# Fitting an antibody to the helices of ribosomal protein bS20

The site on this target, small ribosomal subunit protein bS20 from an Acidobacteriota bacterium, poses a problem of mixed chemistry. Its helices expose leucine, proline and phenylalanine among charges of both signs, so a binder must cover greasy surface without burying a charge that has no partner.

Target sequence: MANIKSAAKKARRDVKARLRNRGSRSSLKTQLKSFDALILSGNRAEALKLLPAIFGLVDRAQKTGLIHKNAANRKKSRLSIKVKKLK

Starting antibody Fv: VH: EVQLVQSGGGLVQPGRSLRLSCTASGFTFGDYWMSWVRQAPGKGLEWVGFIIFKEFDYTTEYAASVKGRFTISRDDSKSIAYLQMNSLKTEDTAVYYCTRWFSPDYYWGQGTLVTVSS VL: DVVMTQSPLSLPVTPGEPASISCRSSQSLLSNNGINYLDWYLQKPGQSPQLLIYLGSNRASGVPDRFSGSGSGTDFTLKISRVEAEDVGVYYCMQNIDISDYTFGPGTKVDIK

Co-folded model of the target and the binder:
Amino acid sequence: MANIKSAAKKARRDVKARLRNRGSRSSLKTQLKSFDALILSGNRAEALKLLPAIFGLVDRAQKTGLIHKNAANRKKSRLSIKVKKLK
Amino acid sequence: EVQLVQSGGGLVQPGRSLRLSCTASGFTFGDYWMSWVRQAPGKGLEWVGFIIFKEFDYTTEYAASVKGRFTISRDDSKSIAYLQMNSLKTEDTAVYYCTRWFSPDYYWGQGTLVTVSS
Amino acid sequence: DVVMTQSPLSLPVTPGEPASISCRSSQSLLSNNGINYLDWYLQKPGQSPQLLIYLGSNRASGVPDRFSGSGSGTDFTLKISRVEAEDVGVYYCMQNIDISDYTFGPGTKVDIK
Repeated sequence: MANIKSAAKKARRDVKARLRNRGSRSSLKTQLKSFDALILSGNRAEALKLLPAIFGLVDRAQKTGLIHKNAANRKKSRLSIKVKKLK
Repeated sequence: EVQLVQSGGGLVQPGRSLRLSCTASGFTFGDYWMSWVRQAPGKGLEWVGFIIFKEFDYTTEYAASVKGRFTISRDDSKSIAYLQMNSLKTEDTAVYYCTRWFSPDYYWGQGTLVTVSS
Repeated sequence: DVVMTQSPLSLPVTPGEPASISCRSSQSLLSNNGINYLDWYLQKPGQSPQLLIYLGSNRASGVPDRFSGSGSGTDFTLKISRVEAEDVGVYYCMQNIDISDYTFGPGTKVDIK
């Protein structure tokens, strides 16, 4: 009995977390982790391919108010520099 | 609102040239790759090529079917991407789309019909 | 060069029923860092293509939960948990494992019975 109520509460909480995190923020964080791994492993070509996707997510985050315009511009510039330095 | 508005299509004879334009608005054009994709009447999608932005020297790549005949360029000050199509063949007849690729916010132009016929 | 195939090529559906589309590649689309370079597009009648799924399983902005992508390596699946009338059109997978090579599958036409 307790496990059924506990599982139901967790399921509702998980759905609510998914709805709050879907879209820009969750995808951006995931893609930045992948990008950082590519940078650390020296994979310039794969990192370069990921840049447009990350830039799109940064721009959406800025449009929805998650980050300020100046921070969005700085983040995109830093990401480009990291890729350029790999060679 | 992101928009890609295309122009420049039409009917041309084989061996002639056309230039397609794709005018972008609603985003920082200079930060994105621009790609061209075509679709022959009643057929599937075929990638044509792309151009990367200034920080990576406007590097271009082309599908084998158009390499040496088509040239992609861009004018970041006007937010326009171009597809210069030379030595056109009847096999190049298609609707041509410009697109901002590799993003959860992919955007496609409305398409421009190019008909290459005698 | 990477060859892409899709199955089935034509898929009649009944609204409310699930649908599944298979995409296969002649070479692995899984990068050394665990990224599958496989996207799914829908082209509704008379419209430009629209992105549904990117990098194997990520839903694009505004795409309903009923669409999901799965698979890895050479075998990928797009599922629609409950088909709606507006889901008709042609579904394409596309690979981009190499920076200089992009190939669409032949398309799967989804239509109402």

Numbering is sequential along each chain. Residues marked VH or VL belong to the binder, and all others to the target. Every structure is computed, and every effect comes from comparing predicted interfaces, with nothing measured. Each variant faces the incumbent, the best design so far.

## 1. VH Y32R and VL N96D

Q: VH Tyr32 rests against Phe55 and Gly56 and hydrogen-bonds to Asp59, while VL Asn96 makes a backbone hydrogen bond with Lys49. Could these swaps weaken the interaction?

A: Yes, they are predicted to weaken it. No reliable pose emerges, so offering opposite charges to Asp59 and Lys49 is evidently not enough.

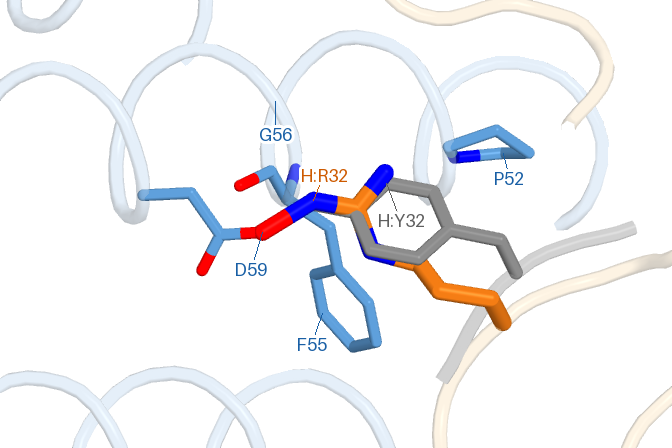
VH Y32R near Pro52, Phe55, Gly56 and Asp59, with the old side chain gray, the new one orange and target residues blue. Each close-up shows one of several predicted models, with close polar atoms joined by dashes; the text goes by what most predictions agree on, which may be fewer bonds.

## 2. VL S31D and VL R59N

Q: VL Ser31 hydrogen-bonds to Glu46, and VL Arg59 has no lasting contact. What do these swaps do to affinity?

A: They lower predicted affinity, and the placement becomes uncertain. An aspartate would plausibly repel Glu46 where serine could donate a hydrogen bond.

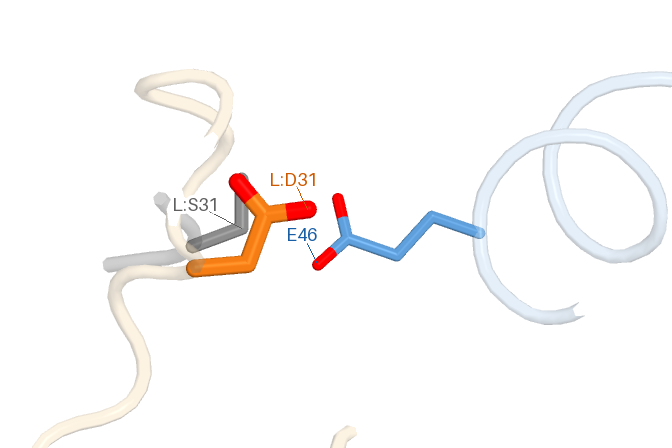
VL S31D beside Glu46, with the variant laid onto the earlier pose.

## 3. VH E55L and VL N58I

Q: VH Glu55 lies against Ser80, and VL Asn58 grazes Gln31. Is this a gain-of-affinity pair?

A: Yes, predicted affinity improves, and this variant becomes the incumbent. VH Leu55 meets Ser80 and Lys84, adding a backbone hydrogen bond with the latter, while VL Ile58 only skims Ser27 and Gln31. VH Asp57 gains a salt bridge to Lys84, though VH Asp105 and VL Ser61 release Arg60. Leucine may suit the lysine's hydrocarbon stem, but neither swap is tested alone.

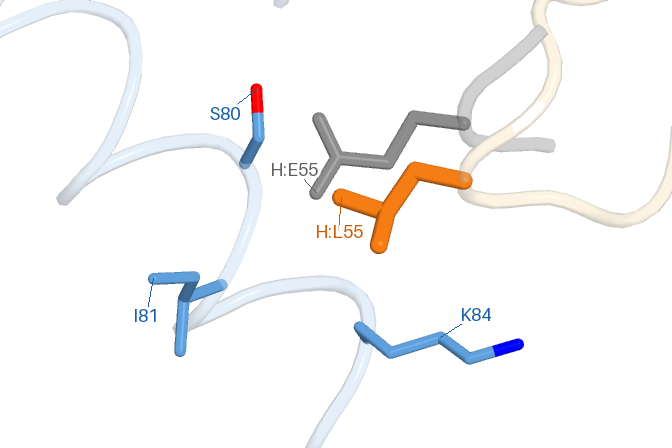
VH E55L with Ser80, Ile81 and Lys84.

## 4. VH F56W and VL Y54V

Q: VH Phe56 nestles among Arg44, Leu48, Leu51, Val83 and Lys84, and the framework residue VL Tyr54 touches Ala53. Does this variant bind less well than the incumbent?

A: Yes, far less well in the prediction, with no dependable pose. Tryptophan may be too bulky for this hollow between helices, and valine may fall short of Ala53.

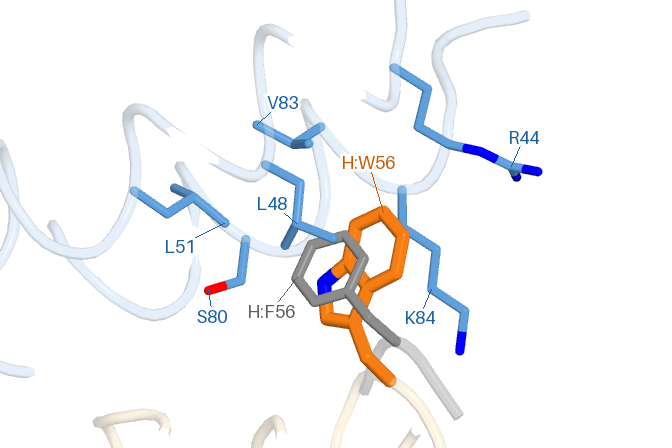
VH F56W among Arg44, Leu48, Leu51, Val83 and Lys84.

## 5. VH I52V and VH F56L

Q: VH Ile52 brushes Leu48, beside the hollow that VH Phe56 occupies. Is this variant a stronger or weaker binder?

A: Much weaker, as modelled, and its position is unresolved. Both swaps keep hydrophobic character, so the loss may reflect shape, or the shrinking of two neighbours at once.

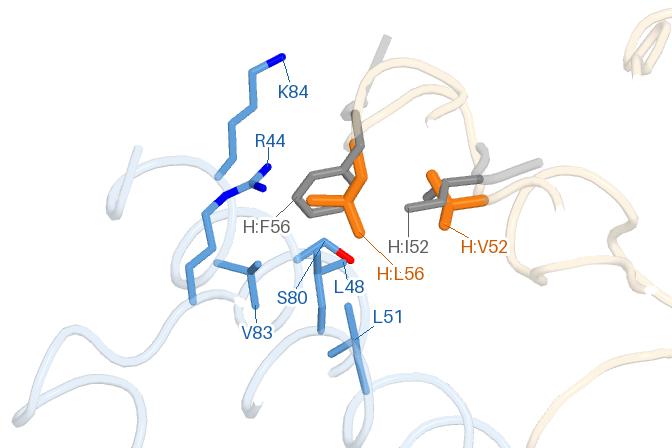
VH F56L and VH I52V near Leu48, Leu51, Val83 and Lys84.

## 6. VH S103L and VL D98Y

Q: VH Ser103 lightly touches Pro52 and Gly56, as VL Asp98 does Lys49. Could these swaps weaken the interaction?

A: Yes, weaker binding is expected, and no clear pose forms. Larger side chains may crowd the loops, but such faint contacts explain little.

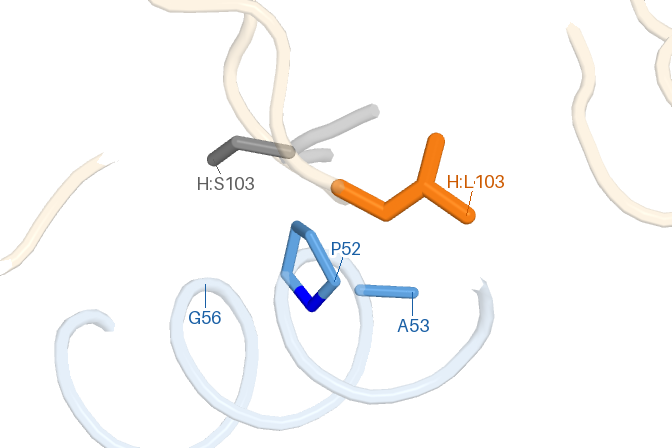
VH S103L near Pro52, Ala53 and Gly56, overlaid on the earlier pose.

## 7. VH W33Y and VL I97E

Q: VH Trp33 covers Leu48, Lys49 and Pro52, and VL Ile97 makes a backbone hydrogen bond with Lys49. What happens to affinity?

A: Computed affinity falls, and the arrangement is left in doubt. Tyrosine probably covers less of this patch, and the glutamate may be costly to strip of water.

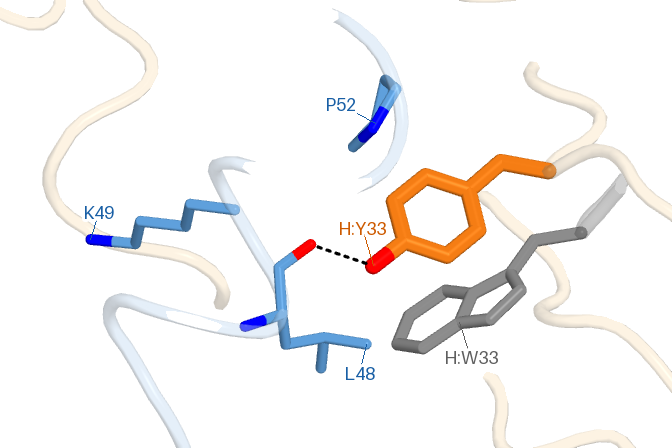
VH W33Y facing Leu48, Lys49 and Pro52.

## 8. VH F56W and VL Y54N

Q: VH Phe56 sits by Leu48 and Leu51, and VL Tyr54 against Ala53. Is this a gain-of-affinity pair?

A: No, predicted affinity drops sharply, without a trustworthy pose. As in variant 4, either added bulk in the hollow or the missing tyrosine ring could be responsible.

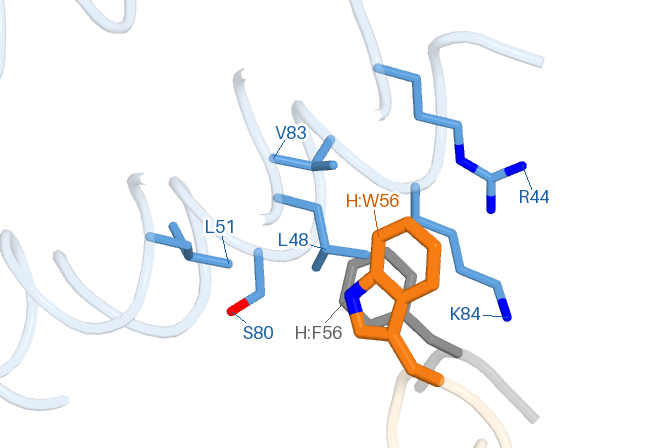
VH F56W with Leu48, Leu51, Ser80 and Val83.

## 9. VL N32S and VL Y37Q

Q: VL Asn32 grazes Glu46, while VL Tyr37 hydrogen-bonds to it and leans on both Glu46 and Lys49. Does this variant bind less well?

A: Yes, it is predicted to bind less well, and it finds no settled placement. Glutamine can donate a hydrogen bond but lacks the flat ring that probably supports these long side chains.

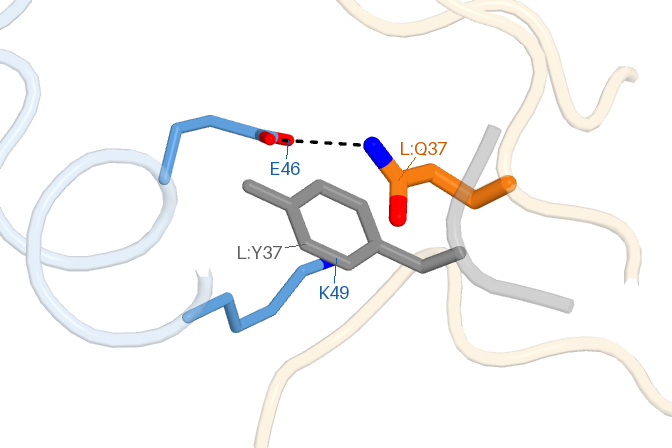
VL Y37Q beside Glu46 and Lys49.

## 10. VL I99L and VL Y102N

Q: VL Ile99 contacts Leu48 and Lys49, and VL Tyr102 just reaches Lys49. Is this variant stronger or weaker?

A: Stronger, by prediction, and it takes over as incumbent. VL Leu99 keeps only Lys49, and VL Asn102 makes no persistent contact. Elsewhere, VH Phe102 meets Lys49 and VL Asn33 hydrogen-bonds to Ser41. The swapped residues touch less, so the benefit may come from neighbouring loops settling better.

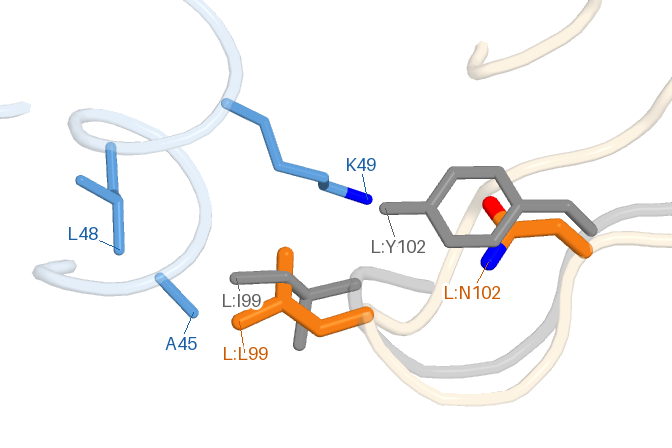
VL I99L and VL Y102N near Ala45, Leu48 and Lys49.

## 11. VL N33D and VL N96Y

Q: VL Asn33 touches Leu38 and hydrogen-bonds to Ser41 and Glu46, while VL Asn96 has its backbone bond with Lys49. Could these swaps weaken the interaction?

A: Yes, severely in the model, which cannot place the variant with confidence. As in variant 2, a donor beside Glu46 becomes a negative charge, though the bulky tyrosine could also interfere.

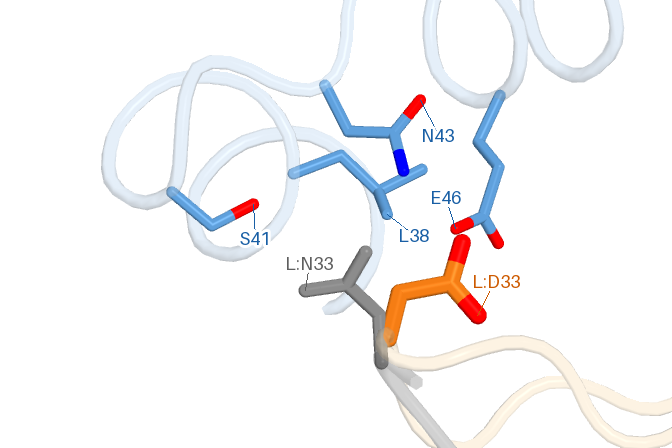
VL N33D near Leu38, Ser41, Asn43 and Glu46, overlaid on the earlier pose.

## 12. VH F56W and VH P104S

Q: VH Phe56 occupies the Leu48 and Leu51 hollow, and VH Pro104 lies along Ala53, Gly56 and Leu57. What do these swaps do to affinity?

A: Predicted affinity falls steeply, and the pose is unreliable. Every variant with this tryptophan fares badly, which suggests crowding, although losing proline may also loosen CDR-H3.

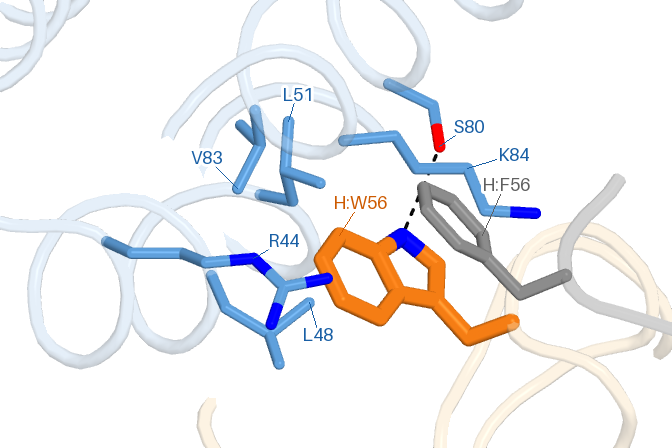
VH F56W surrounded by Arg44, Leu48, Leu51 and Lys84.

## 13. VH Y32F and VH D105Y

Q: VH Tyr32 contacts Phe55 and Gly56, hydrogen-bonding to Asp59 and the Phe55 backbone. VH Asp105 again has a salt bridge to Arg60 in this incumbent. Is this a gain-of-affinity pair?

A: No, computed affinity is greatly reduced. The pose shifts, leaving VH Phe32 only skimming Pro52. VH Tyr105 spreads over Pro52, Ala53 and Gly56 and hydrogen-bonds to Arg60 and the Ala53 backbone, but VL Tyr37 loses its bond to Glu46. The new contacts apparently cannot repay what is disturbed.

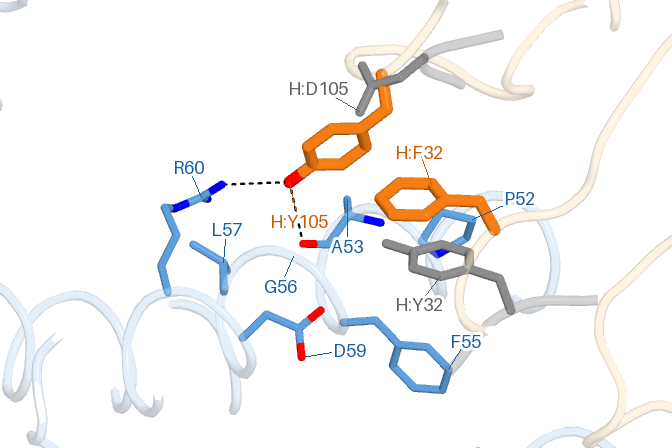
VH D105Y and VH Y32F with Pro52, Ala53, Phe55, Gly56, Asp59 and Arg60.

## 14. VH F53I and VL L99Y

Q: VH Phe53 rests on the target's Phe55, and VL Leu99 on Lys49. Does this variant bind less well?

A: Yes, it is expected to bind far less well, and no convincing pose appears. Isoleucine gives up a ring-to-ring contact, while tyrosine may overfill a spot that accepts isoleucine or leucine.

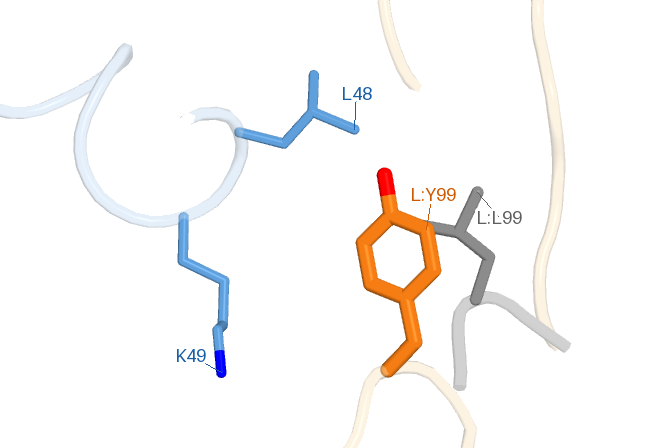
VL L99Y beside Leu48 and Lys49.

## 15. VH D31S and VH F56I

Q: VH Asp31 touches Phe55 and forms a salt bridge with Lys76, while VH Phe56 contacts Arg44, Leu48, Leu51, Val83 and Lys84. Is this variant stronger or weaker?

A: Much stronger in the prediction, making it the new incumbent. The pose shifts. VH Ser31 keeps Phe55 and hydrogen-bonds to both Asp59 and Lys76, and VH Ile56 fits against Leu48, Leu51, Ser80 and Lys84. VH Thr28 reaches Asp59, VH Phe53 reaches Leu51 and VH Leu55 reaches Phe55, while VH Tyr32 lets go of Phe55 and Asp59.

Serine can donate and accept hydrogen bonds, which probably suits this pair of opposite charges. Isoleucine's branching may fit where leucine's did not, but the two came with different partner swaps, so credit remains shared.

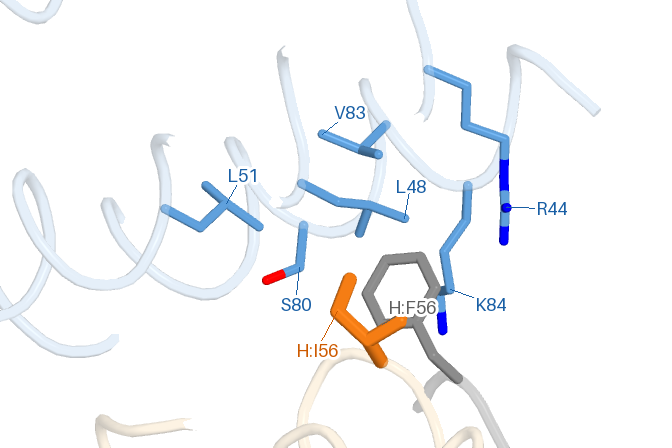
VH F56I among Leu48, Leu51, Ser80 and Lys84.

## 16. VH F102S and VL I35F

Q: VH Phe102 lies against Lys49, and VL Ile35 brushes Glu46. Could these swaps weaken the interaction?

A: Yes, a large loss is predicted, with no secure placement. Serine probably leaves the stem of Lys49 uncovered, and the added ring may crowd CDR-L1.

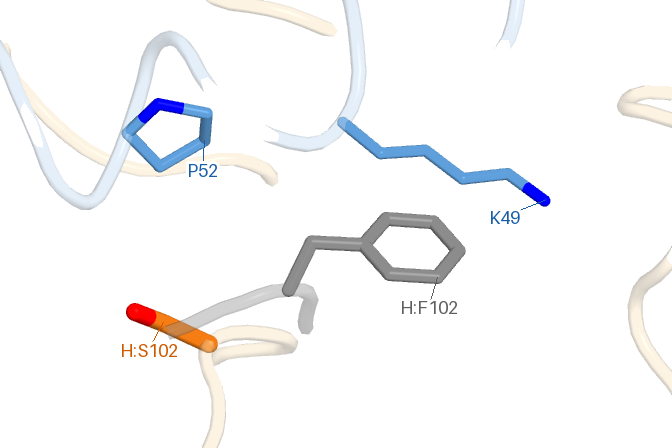
VH F102S near Lys49 and Pro52, overlaid on the earlier pose.

## 17. VH F102S and VH P104E

Q: VH Phe102 contacts Lys49, and VH Pro104 contacts Ala53. What do these swaps do to affinity?

A: They greatly lower modelled affinity. In a shifted pose, VH Ser102 only grazes Pro52 and Gly56, while VH Glu104 touches Gly56 and forms a salt bridge with Arg60. VH Thr28 and VH Ser31 both lose Asp59. One new ion pair seems a poor trade for these contacts and the aromatic ring.

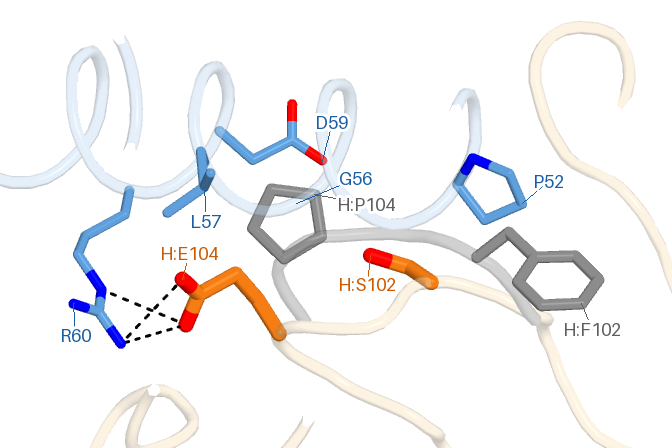
VH P104E and VH F102S with Pro52, Gly56, Asp59 and Arg60, the old binder laid onto the new pose.

## What this target wants

The overall best is variant 15, carrying VH D31S, E55L and F56I with VL N58I, I99L and Y102N. Its interface is modelled with confidence, and it is predicted to bind far better than the start.

Final design: VH: EVQLVQSGGGLVQPGRSLRLSCTASGFTFGSYWMSWVRQAPGKGLEWVGFIIFKLIDYTTEYAASVKGRFTISRDDSKSIAYLQMNSLKTEDTAVYYCTRWFSPDYYWGQGTLVTVSS VL: DVVMTQSPLSLPVTPGEPASISCRSSQSLLSNNGINYLDWYLQKPGQSPQLLIYLGSIRASGVPDRFSGSGSGTDFTLKISRVEAEDVGVYYCMQNIDLSDNTFGPGTKVDIK

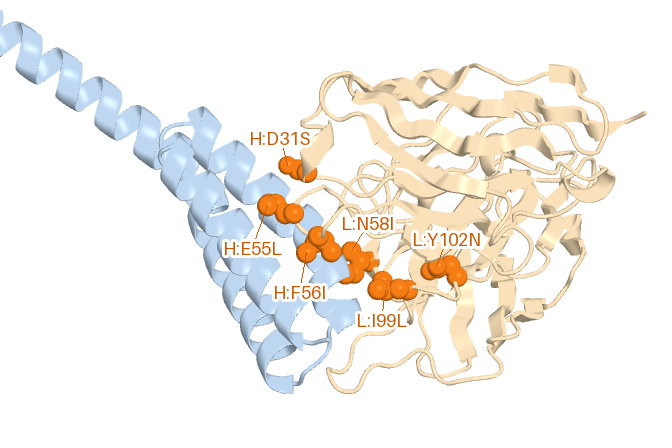
The whole final complex, with the target pale blue, the binder pale orange and side chains that differ from the start as orange spheres.

The predictions favor hydrophobic cover over Leu48, Leu51, Pro52 and Phe55, supplied by aromatic VH Trp33 and VH Phe53 and aliphatic VH Leu55 and VH Ile56. Lys49 is best served by the rings of VH Phe102 and VL Tyr37, with backbone hydrogen bonds involving VL Asn96 and VL Ile97. Nearby, compact VH Pro104 and VL Leu99 meet Ala53 and Ala45.

Around the rim, they favor neutral hydrogen-bonding groups: VH Ser31 between Asp59 and Lys76, and VL Ser31, VL Asn33 and VL Tyr37 around Glu46. VH Asp57 supplies a salt bridge to Lys84.

Since every swap came paired, the cautions concern combinations. The predictions disfavor variants that put aspartate beside Glu46, place tryptophan at VH 56, remove the rings at VH 53, VH 102 or VL 37, or gain a contact with Arg60 at the expense of the rest of the interface.